Researcher: This site on a MaoC family dehydratase from Pseudomonadota mixes exposed strand backbone, greasy side chains and charges. How can an antibody satisfy all three?

The target: MMTEVYTYDDFAVGQVLHSPRSLVIDCARIIAFGEEFDPQPAHLSEALAAKSQFGELVASGWHTGCVSMRLATETYRIADGGMGAGIEKMNWLRPVKPGDALRVEVTILAMRPSRSRPDRGLLTIHTRTLNQHDVAVMEMTANVLAPRRAAEVG

The starting Fv, numbered sequentially along each chain: VH: EVQLVESGAEVKKPGSSVKVSCMASGGSISNYVYSWVRQAPGQGLEWMGGILLKLDKTNYAQKFQGRVTITADASTSTVYMELSSLRSEDTAVYYCARLQLLRGFRGDHPGMDVWGQGTTVTVSS VL: QSALTQPASLSGSPGQSITISCSGSSSDPGSLEFVSWYQQHPGKAPKLIIYDVSERASGVSDRLSGSKSGTTASLTISGLQAEDEADYYCSSQLSVLEVVFGGGTKLTVL

Structure prediction before any mutation:
Amino acid sequence: MMTEVYTYDDFAVGQVLHSPRSLVIDCARIIAFGEEFDPQPAHLSEALAAKSQFGELVASGWHTGCVSMRLATETYRIADGGMGAGIEKMNWLRPVKPGDALRVEVTILAMRPSRSRPDRGLLTIHTRTLNQHDVAVMEMTANVLAPRRAAEVG
Amino acid sequence: EVQLVESGAEVKKPGSSVKVSCMASGGSISNYVYSWVRQAPGQGLEWMGGILLKLDKTNYAQKFQGRVTITADASTSTVYMELSSLRSEDTAVYYCARLQLLRGFRGDHPGMDVWGQGTTVTVSS
Amino acid sequence: QSALTQPASLSGSPGQSITISCSGSSSDPGSLEFVSWYQQHPGKAPKLIIYDVSERASGVSDRLSGSKSGTTASLTISGLQAEDEADYYCSSQLSVLEVVFGGGTKLTVL
């Protein structure tokens, strides 16, 4: 089964894409991520989280961001993975709890050929991360430099 | 079939503000881009700005930045445009127009396929 | 800022073909990335006729066609008829929330 990949030329402004699957965030992974990258009480154990401002175990916002990026990458599938050119905005909208199933909607907000790299084009990509109840838990706007199709070779 | 119905004609004095409404029949406005486009008598079309409610994004043409505000109310399926500090050169017909977001990898950009009937705003002393 | 330049007026006789040009900026390579054309009869709202450079909107005659070459988009109307007498606007879109219109072309059918 071949995996289809896309170039700048395969996208259009205003295009909306949906992740092919959801990812479930489980308790063990929340704790492991918190221990390694964001060791705050709400991410480290149910006992510590019970005393936190959240009152229960929740995923680090950065963990949600990583899951969102994985799903987004699986959604737009840019050839050679694309090259991140920056994040304009990232907002955490709601807590993510053990057992939540996350999916993404990707919107192509803008497109521009690269002046300095004529074999590339810049995509401005909005990723909206939704839980199993279709509630947005995170959003991100990022710029991604994608390859363009080569012109015909004479 | 979706129709865009705009509010009625307005006569305004210089220095005041006007707020035009655009009600979309038959559906949610959240998944569409709504633009405001004006046309002065005998002149061409001029894009003023737009809103995409689902993503909580607005943008305005530089000429109108600071004077125009575009908002939307999902519960009434209505988009609004407010233009402040009115001048006589703001006398024009004001249109709302809709662009549908594309689903999937079709590649085609559909353009502004649904337009309101236009609202005449006259600014006179 | 990109500007789209159209001729102010054109005329043709019934049965002829006419082409309306829409020139973008050579300094902005994305200025004609996504081009649409609108037809406007007097007293009426604009009507989308061509989108994505060359795709006809629903119900639009196959006498109307769009194309692009370099920094110029074109609308061609073949077999001119009286109802083609209208104002025509090109537009370009680089983002979901950024649109530029050309100055418009008044087409007269003589």

Modeller: All structures and binding effects here are computed, and would need confirming by experiment. Initially, heavy CDR3 hydrogen-bonds to the backbone of target Gly14 and Val16, and light CDR3 to that of target Leu109 and Met111.

Researcher: What should heavy K54F with light E33W do to binding?

Modeller: They are expected to diminish it. Heavy Phe54 bonds through its backbone to target Arg128 but forfeits lysine's salt bridge with target Glu105. Light Trp33 settles against target Pro113, apparently too little compensation.

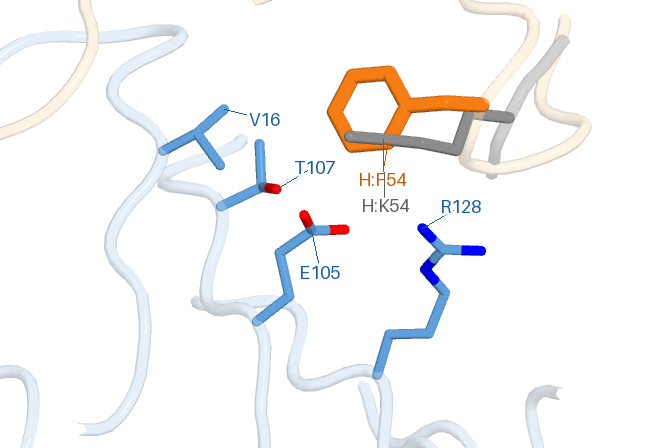
Heavy K54F near target Glu105 and Arg128, with the old side chain gray, the new orange and target residues blue. Each close-up shows one of several predicted models, with close polar atoms joined by dashes; the text goes by what most predictions agree on, which may be fewer bonds.

Researcher: Is heavy H109Y with light F34I an improvement on the reference?

Modeller: No, it is predicted to be a large step backward, with no reliable placement. Heavy His109 and light Phe34 both touch target Val13 in the reference, so the changes may disturb one shared patch.

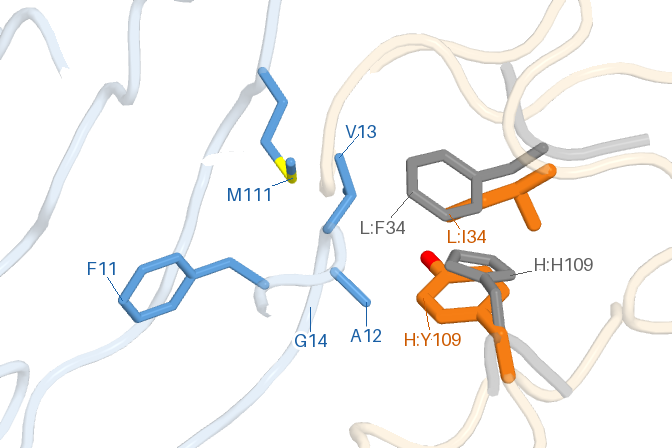
Light F34I and heavy H109Y near target Ala12, Val13 and Met111.

Researcher: Would heavy L55M with light G30Y make a stronger or weaker candidate?

Modeller: Weaker, the model suggests. Heavy Met55 adds target Leu109 to leucine's partners, and light Tyr30 meets target Pro113 and Arg115. However, heavy Leu101 leaves the target strand and heavy Leu102 loses its backbone bond to target Gly14, which may outweigh those gains.

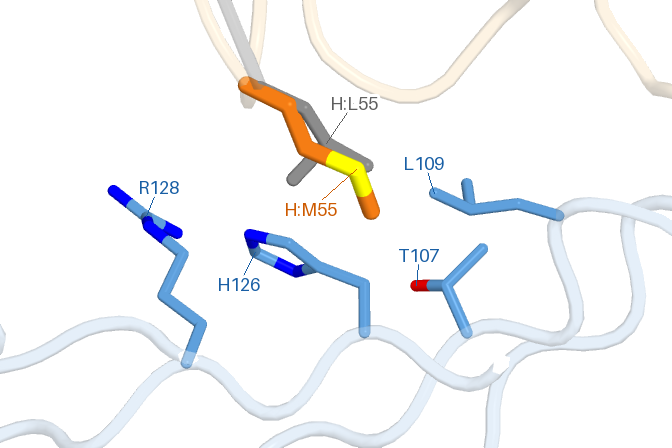
Heavy L55M near target Thr107, Leu109 and His126.

Researcher: How does heavy L55Y with light F34L rank?

Modeller: The reference is predicted to bind far more strongly, and the mutant's position is uncertain. Light Phe34 normally covers target Ala12, Val13 and Met111. Both aliphatic replacements fare badly, suggesting the ring matters, though each comes with another change.

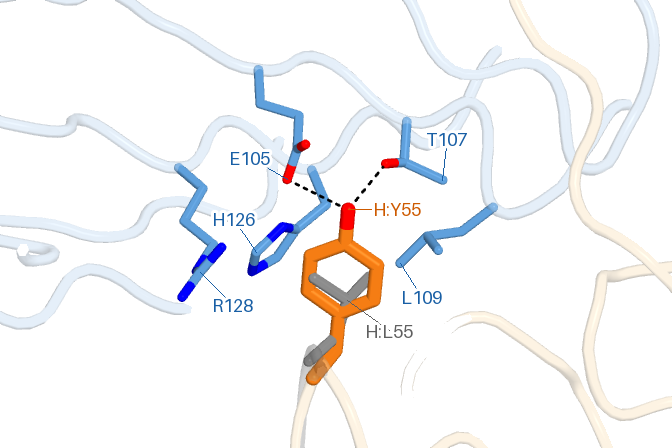
Heavy L55Y near target Thr107 and His126.

Researcher: What is the effect of light L94A with light V96T?

Modeller: Binding is expected to fall sharply, with no trustworthy pose. The original residues bond to the backbone of target Met111 and Leu109. A smaller side chain and a more polar one may support that pairing poorly.

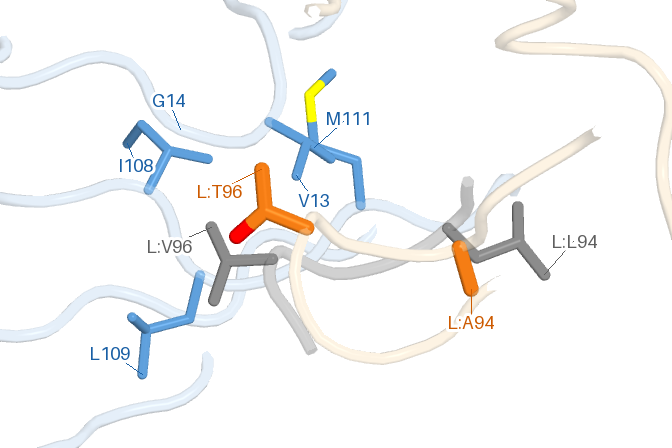
Light V96T and L94A, overlaid on the earlier pose, near target Leu109 and Met111.

Researcher: Does heavy L102R with heavy H109A improve on the reference?

Modeller: Yes, it is a predicted improvement, and becomes the reference. Heavy Arg102 keeps leucine's backbone bonds, lies along target Ala12, Gly14 and Gln15, and hydrogen-bonds to target Val13's backbone. Heavy Ala109 gives up histidine's contact with that valine. Arginine's reach and polar tip may help, or alanine may make room.

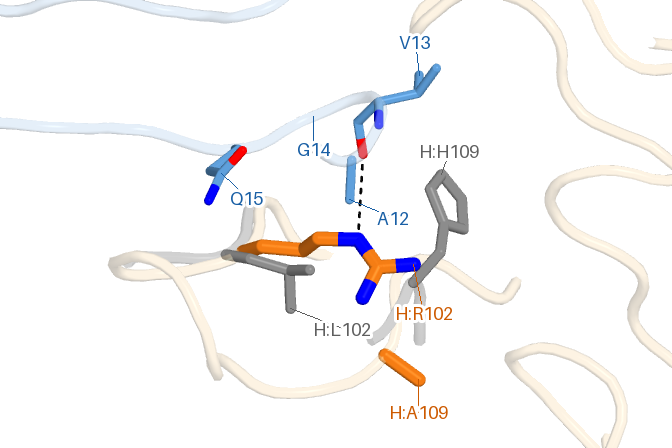
Heavy L102R and H109A near target Ala12, Val13, Gly14 and Gln15.

Researcher: Is heavy L55V with heavy F105Y stronger or weaker?

Modeller: Neither; it is modelled as equivalent, so the reference stays. Heavy Tyr105 adds hydrogen bonds to target Arg77 and the backbone of target Thr75. Heavy Val55 trades target Thr107 for Leu109 and a backbone bond to Lys89, while heavy Arg102 loses its bond to target Val13. Gains and losses may cancel.

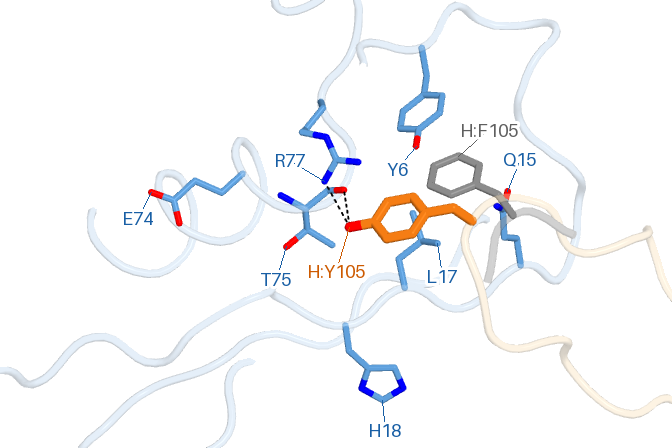
Heavy F105Y near target Tyr6, Leu17, Thr75 and Arg77.

Researcher: Rank heavy R102W with light E33R against the reference.

Modeller: The reference has the stronger predicted binding. Heavy Trp102 keeps the backbone bond to target Val16 but loses those to Val13 and Gly14. Light Arg33 bonds to target Phe11's backbone, yet puts positive charge where glutamate lay near target Arg148, possibly a further cost.

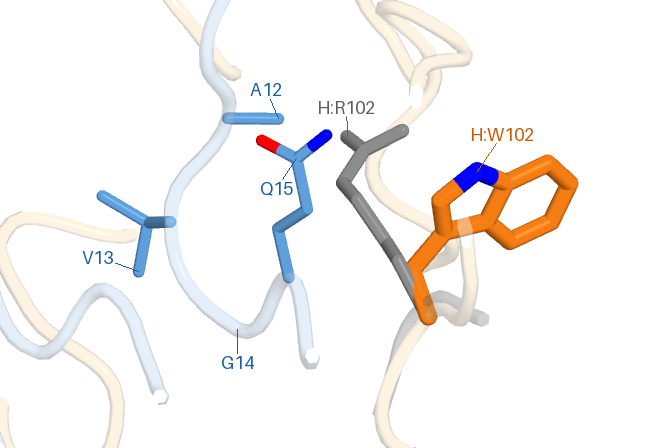
Heavy R102W near target Val13, Gly14 and Gln15.

Researcher: What do you expect from heavy R103V with light P29W?

Modeller: Much weaker predicted binding, without a dependable pose. In the reference, heavy Arg103 only grazes target Val16, and light Pro29 target Arg115, so contacts don't explain this. Replacing proline might reshape its loop.

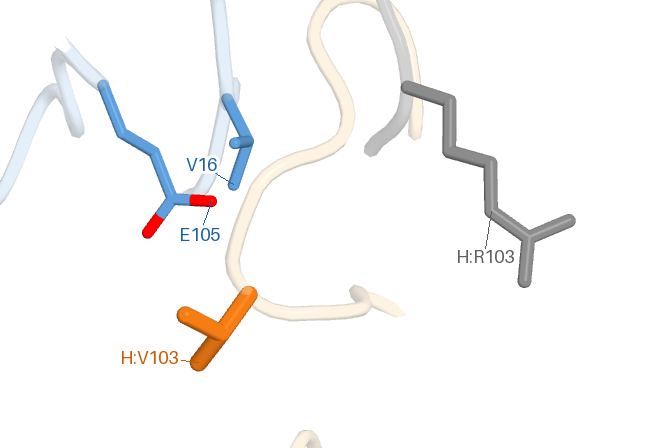
Heavy R103V, overlaid on the earlier pose, near target Val16 and Glu105.

Researcher: Is light L94W with light S95L an improvement?

Modeller: No, the prediction is a step backward. Light Trp94 keeps the backbone bond to target Met111 and adds contact with Ala110 and Arg112, while light Leu95 touches target Ala110 as serine does. But heavy Arg102 loses contacts along target Val13 to Gln15, so the extra bulk may shift the fit.

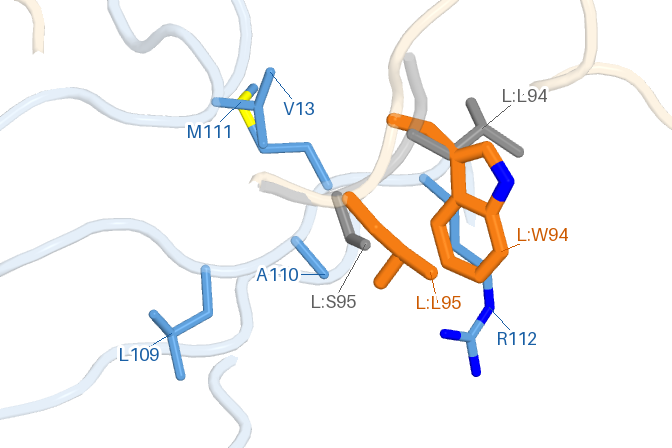
Light L94W and S95L near target Ala110, Met111 and Arg112.

Researcher: Would heavy R103T with heavy G107A be stronger or weaker?

Modeller: Stronger, by prediction, and it becomes the reference. Heavy Thr103, like arginine, only brushes the target, and heavy Ala107 adds little to glycine. Heavy Arg106, however, gains a salt bridge with target Glu4, although heavy Arg102 loses contacts, including its bond to target Val13. The benefit may come indirectly, through loop shape.

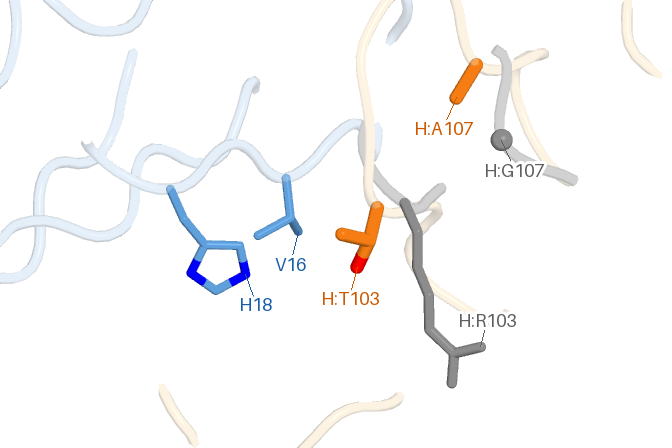
Heavy R103T and G107A near target Val16 and His18.

Researcher: Which binds more strongly, heavy L55G with heavy G104W or the reference?

Modeller: The reference, by a wide computed margin; the mutant cannot be placed with confidence. Heavy Gly104 bonds through its backbone to target Gln15 and Val16, where tryptophan may not fit. Glycine at heavy 55 also removes the side chain resting against target Thr107 and His126.

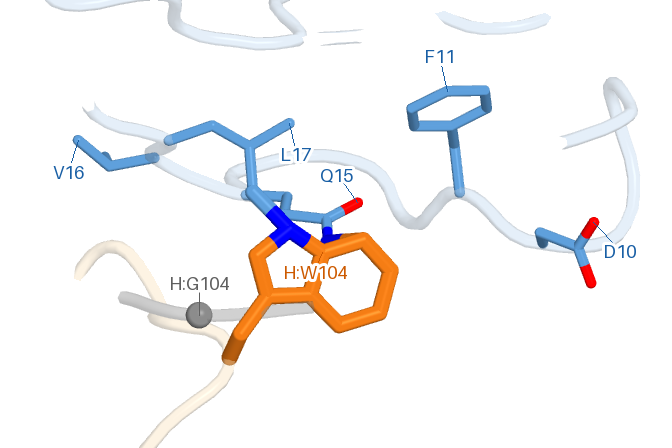
Heavy G104W near target Gln15, Val16 and Leu17.

Researcher: How should heavy L55F with heavy A109H affect binding?

Modeller: They are expected to reduce it. Heavy Phe55 additionally reaches target Leu109 and Arg128, and the restored heavy His109 meets target Ala12, Val13 and Met111. Light Asp28 gains a salt bridge with target Arg112. Yet heavy Arg106 loses target Glu4, and light Glu33 its hydrogen bond to target Tyr8, perhaps the costlier side of the trade.

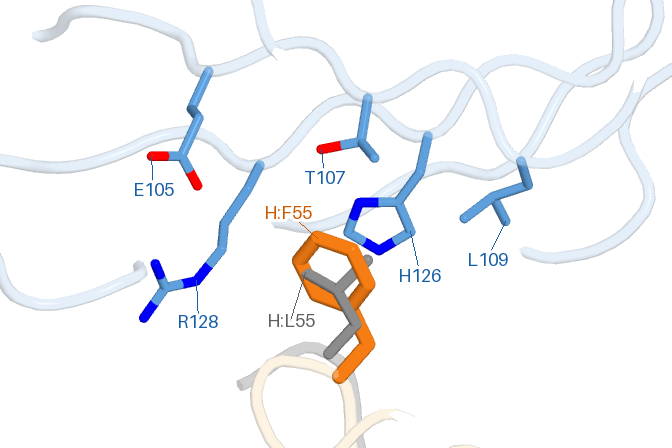
Heavy L55F near target Thr107, Leu109, His126 and Arg128.

Researcher: Does heavy A109I with light D28Y do better than the reference?

Modeller: No, it is modelled as a setback. Heavy Ile109 makes fuller contact with target Val13, but light Val96 loses that residue, hinting at competition for space. Light Tyr28, like aspartate, only skims target Arg115, and light Glu33 loses packing against target Tyr8.

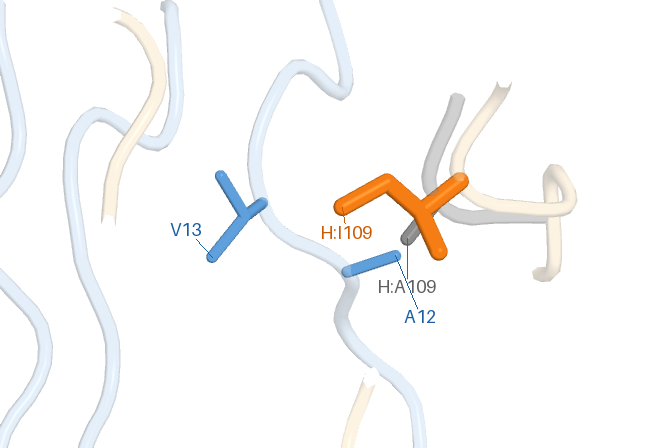
Heavy A109I near target Ala12 and Val13.

Researcher: Is heavy F105Y with light S95N a stronger or weaker candidate?

Modeller: It is predicted to be stronger, and is carried forward. Heavy Tyr105 keeps target Tyr6, adds Leu17, and again hydrogen-bonds to Arg77 and the Thr75 backbone, presumably through the hydroxyl that phenylalanine lacks. Light Asn95 sits closer against target Ala110, and heavy Arg106 gains contact with target Tyr6. The same tyrosine gave no net gain alongside heavy L55V, so it cannot take sole credit.

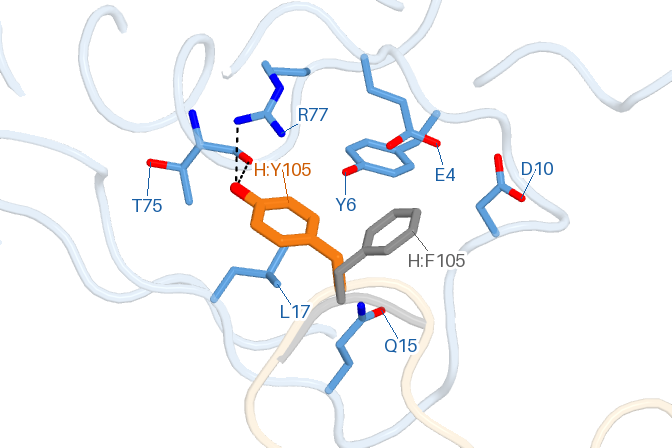
Heavy F105Y near target Tyr6, Leu17, Thr75 and Arg77.

Researcher: Which design is best overall?

Modeller: That last mutant, with a confidently modelled interface and far better predicted binding than the start. It carries heavy L102R, R103T, F105Y, G107A and H109A, plus light S95N.

Its sequence: VH: EVQLVESGAEVKKPGSSVKVSCMASGGSISNYVYSWVRQAPGQGLEWMGGILLKLDKTNYAQKFQGRVTITADASTSTVYMELSSLRSEDTAVYYCARLQLRTGYRADAPGMDVWGQGTTVTVSS VL: QSALTQPASLSGSPGQSITISCSGSSSDPGSLEFVSWYQQHPGKAPKLIIYDVSERASGVSDRLSGSKSGTTASLTISGLQAEDEADYYCSSQLNVLEVVFGGGTKLTVL

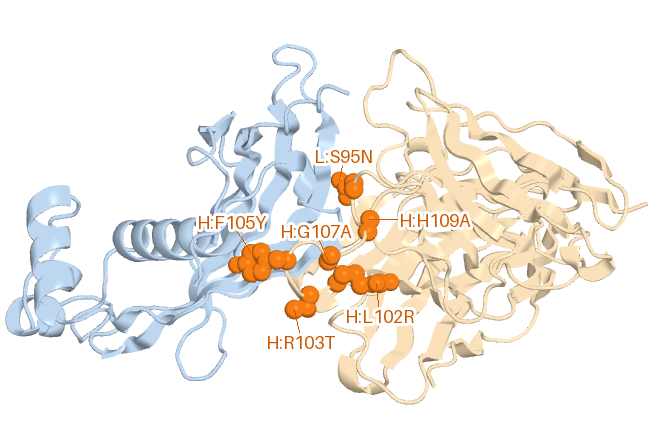
The final complex, with the target pale blue, the binder pale orange and side chains differing from the start as orange spheres.

Researcher: So what does this target want from a binder?

Modeller: The predictions favor backbone pairing along two strands: heavy Arg102 and Gly104 with target Gly14 to Val16, and light Leu94 and Val96 with target Met111 and Leu109. They favor aromatic light Phe34 over target Ala12, Val13 and Met111, moderately sized heavy Leu55 against target Thr107 and His126, and heavy Tyr105, whose ring and hydroxyl suit the mixed surface around target Tyr6, Thr75 and Arg77.

Complementary charges complete the modelled interface: heavy Lys54 with target Glu105, heavy Arg106 with target Glu4 and Asp10, and light Glu33 with target Arg148.

The predictions disfavor removing those charges where tested, putting bulk at heavy 104 or 109, or adding contacts at the expense of existing hydrogen bonds. Because the changes come in pairs, each single-position preference remains an inference.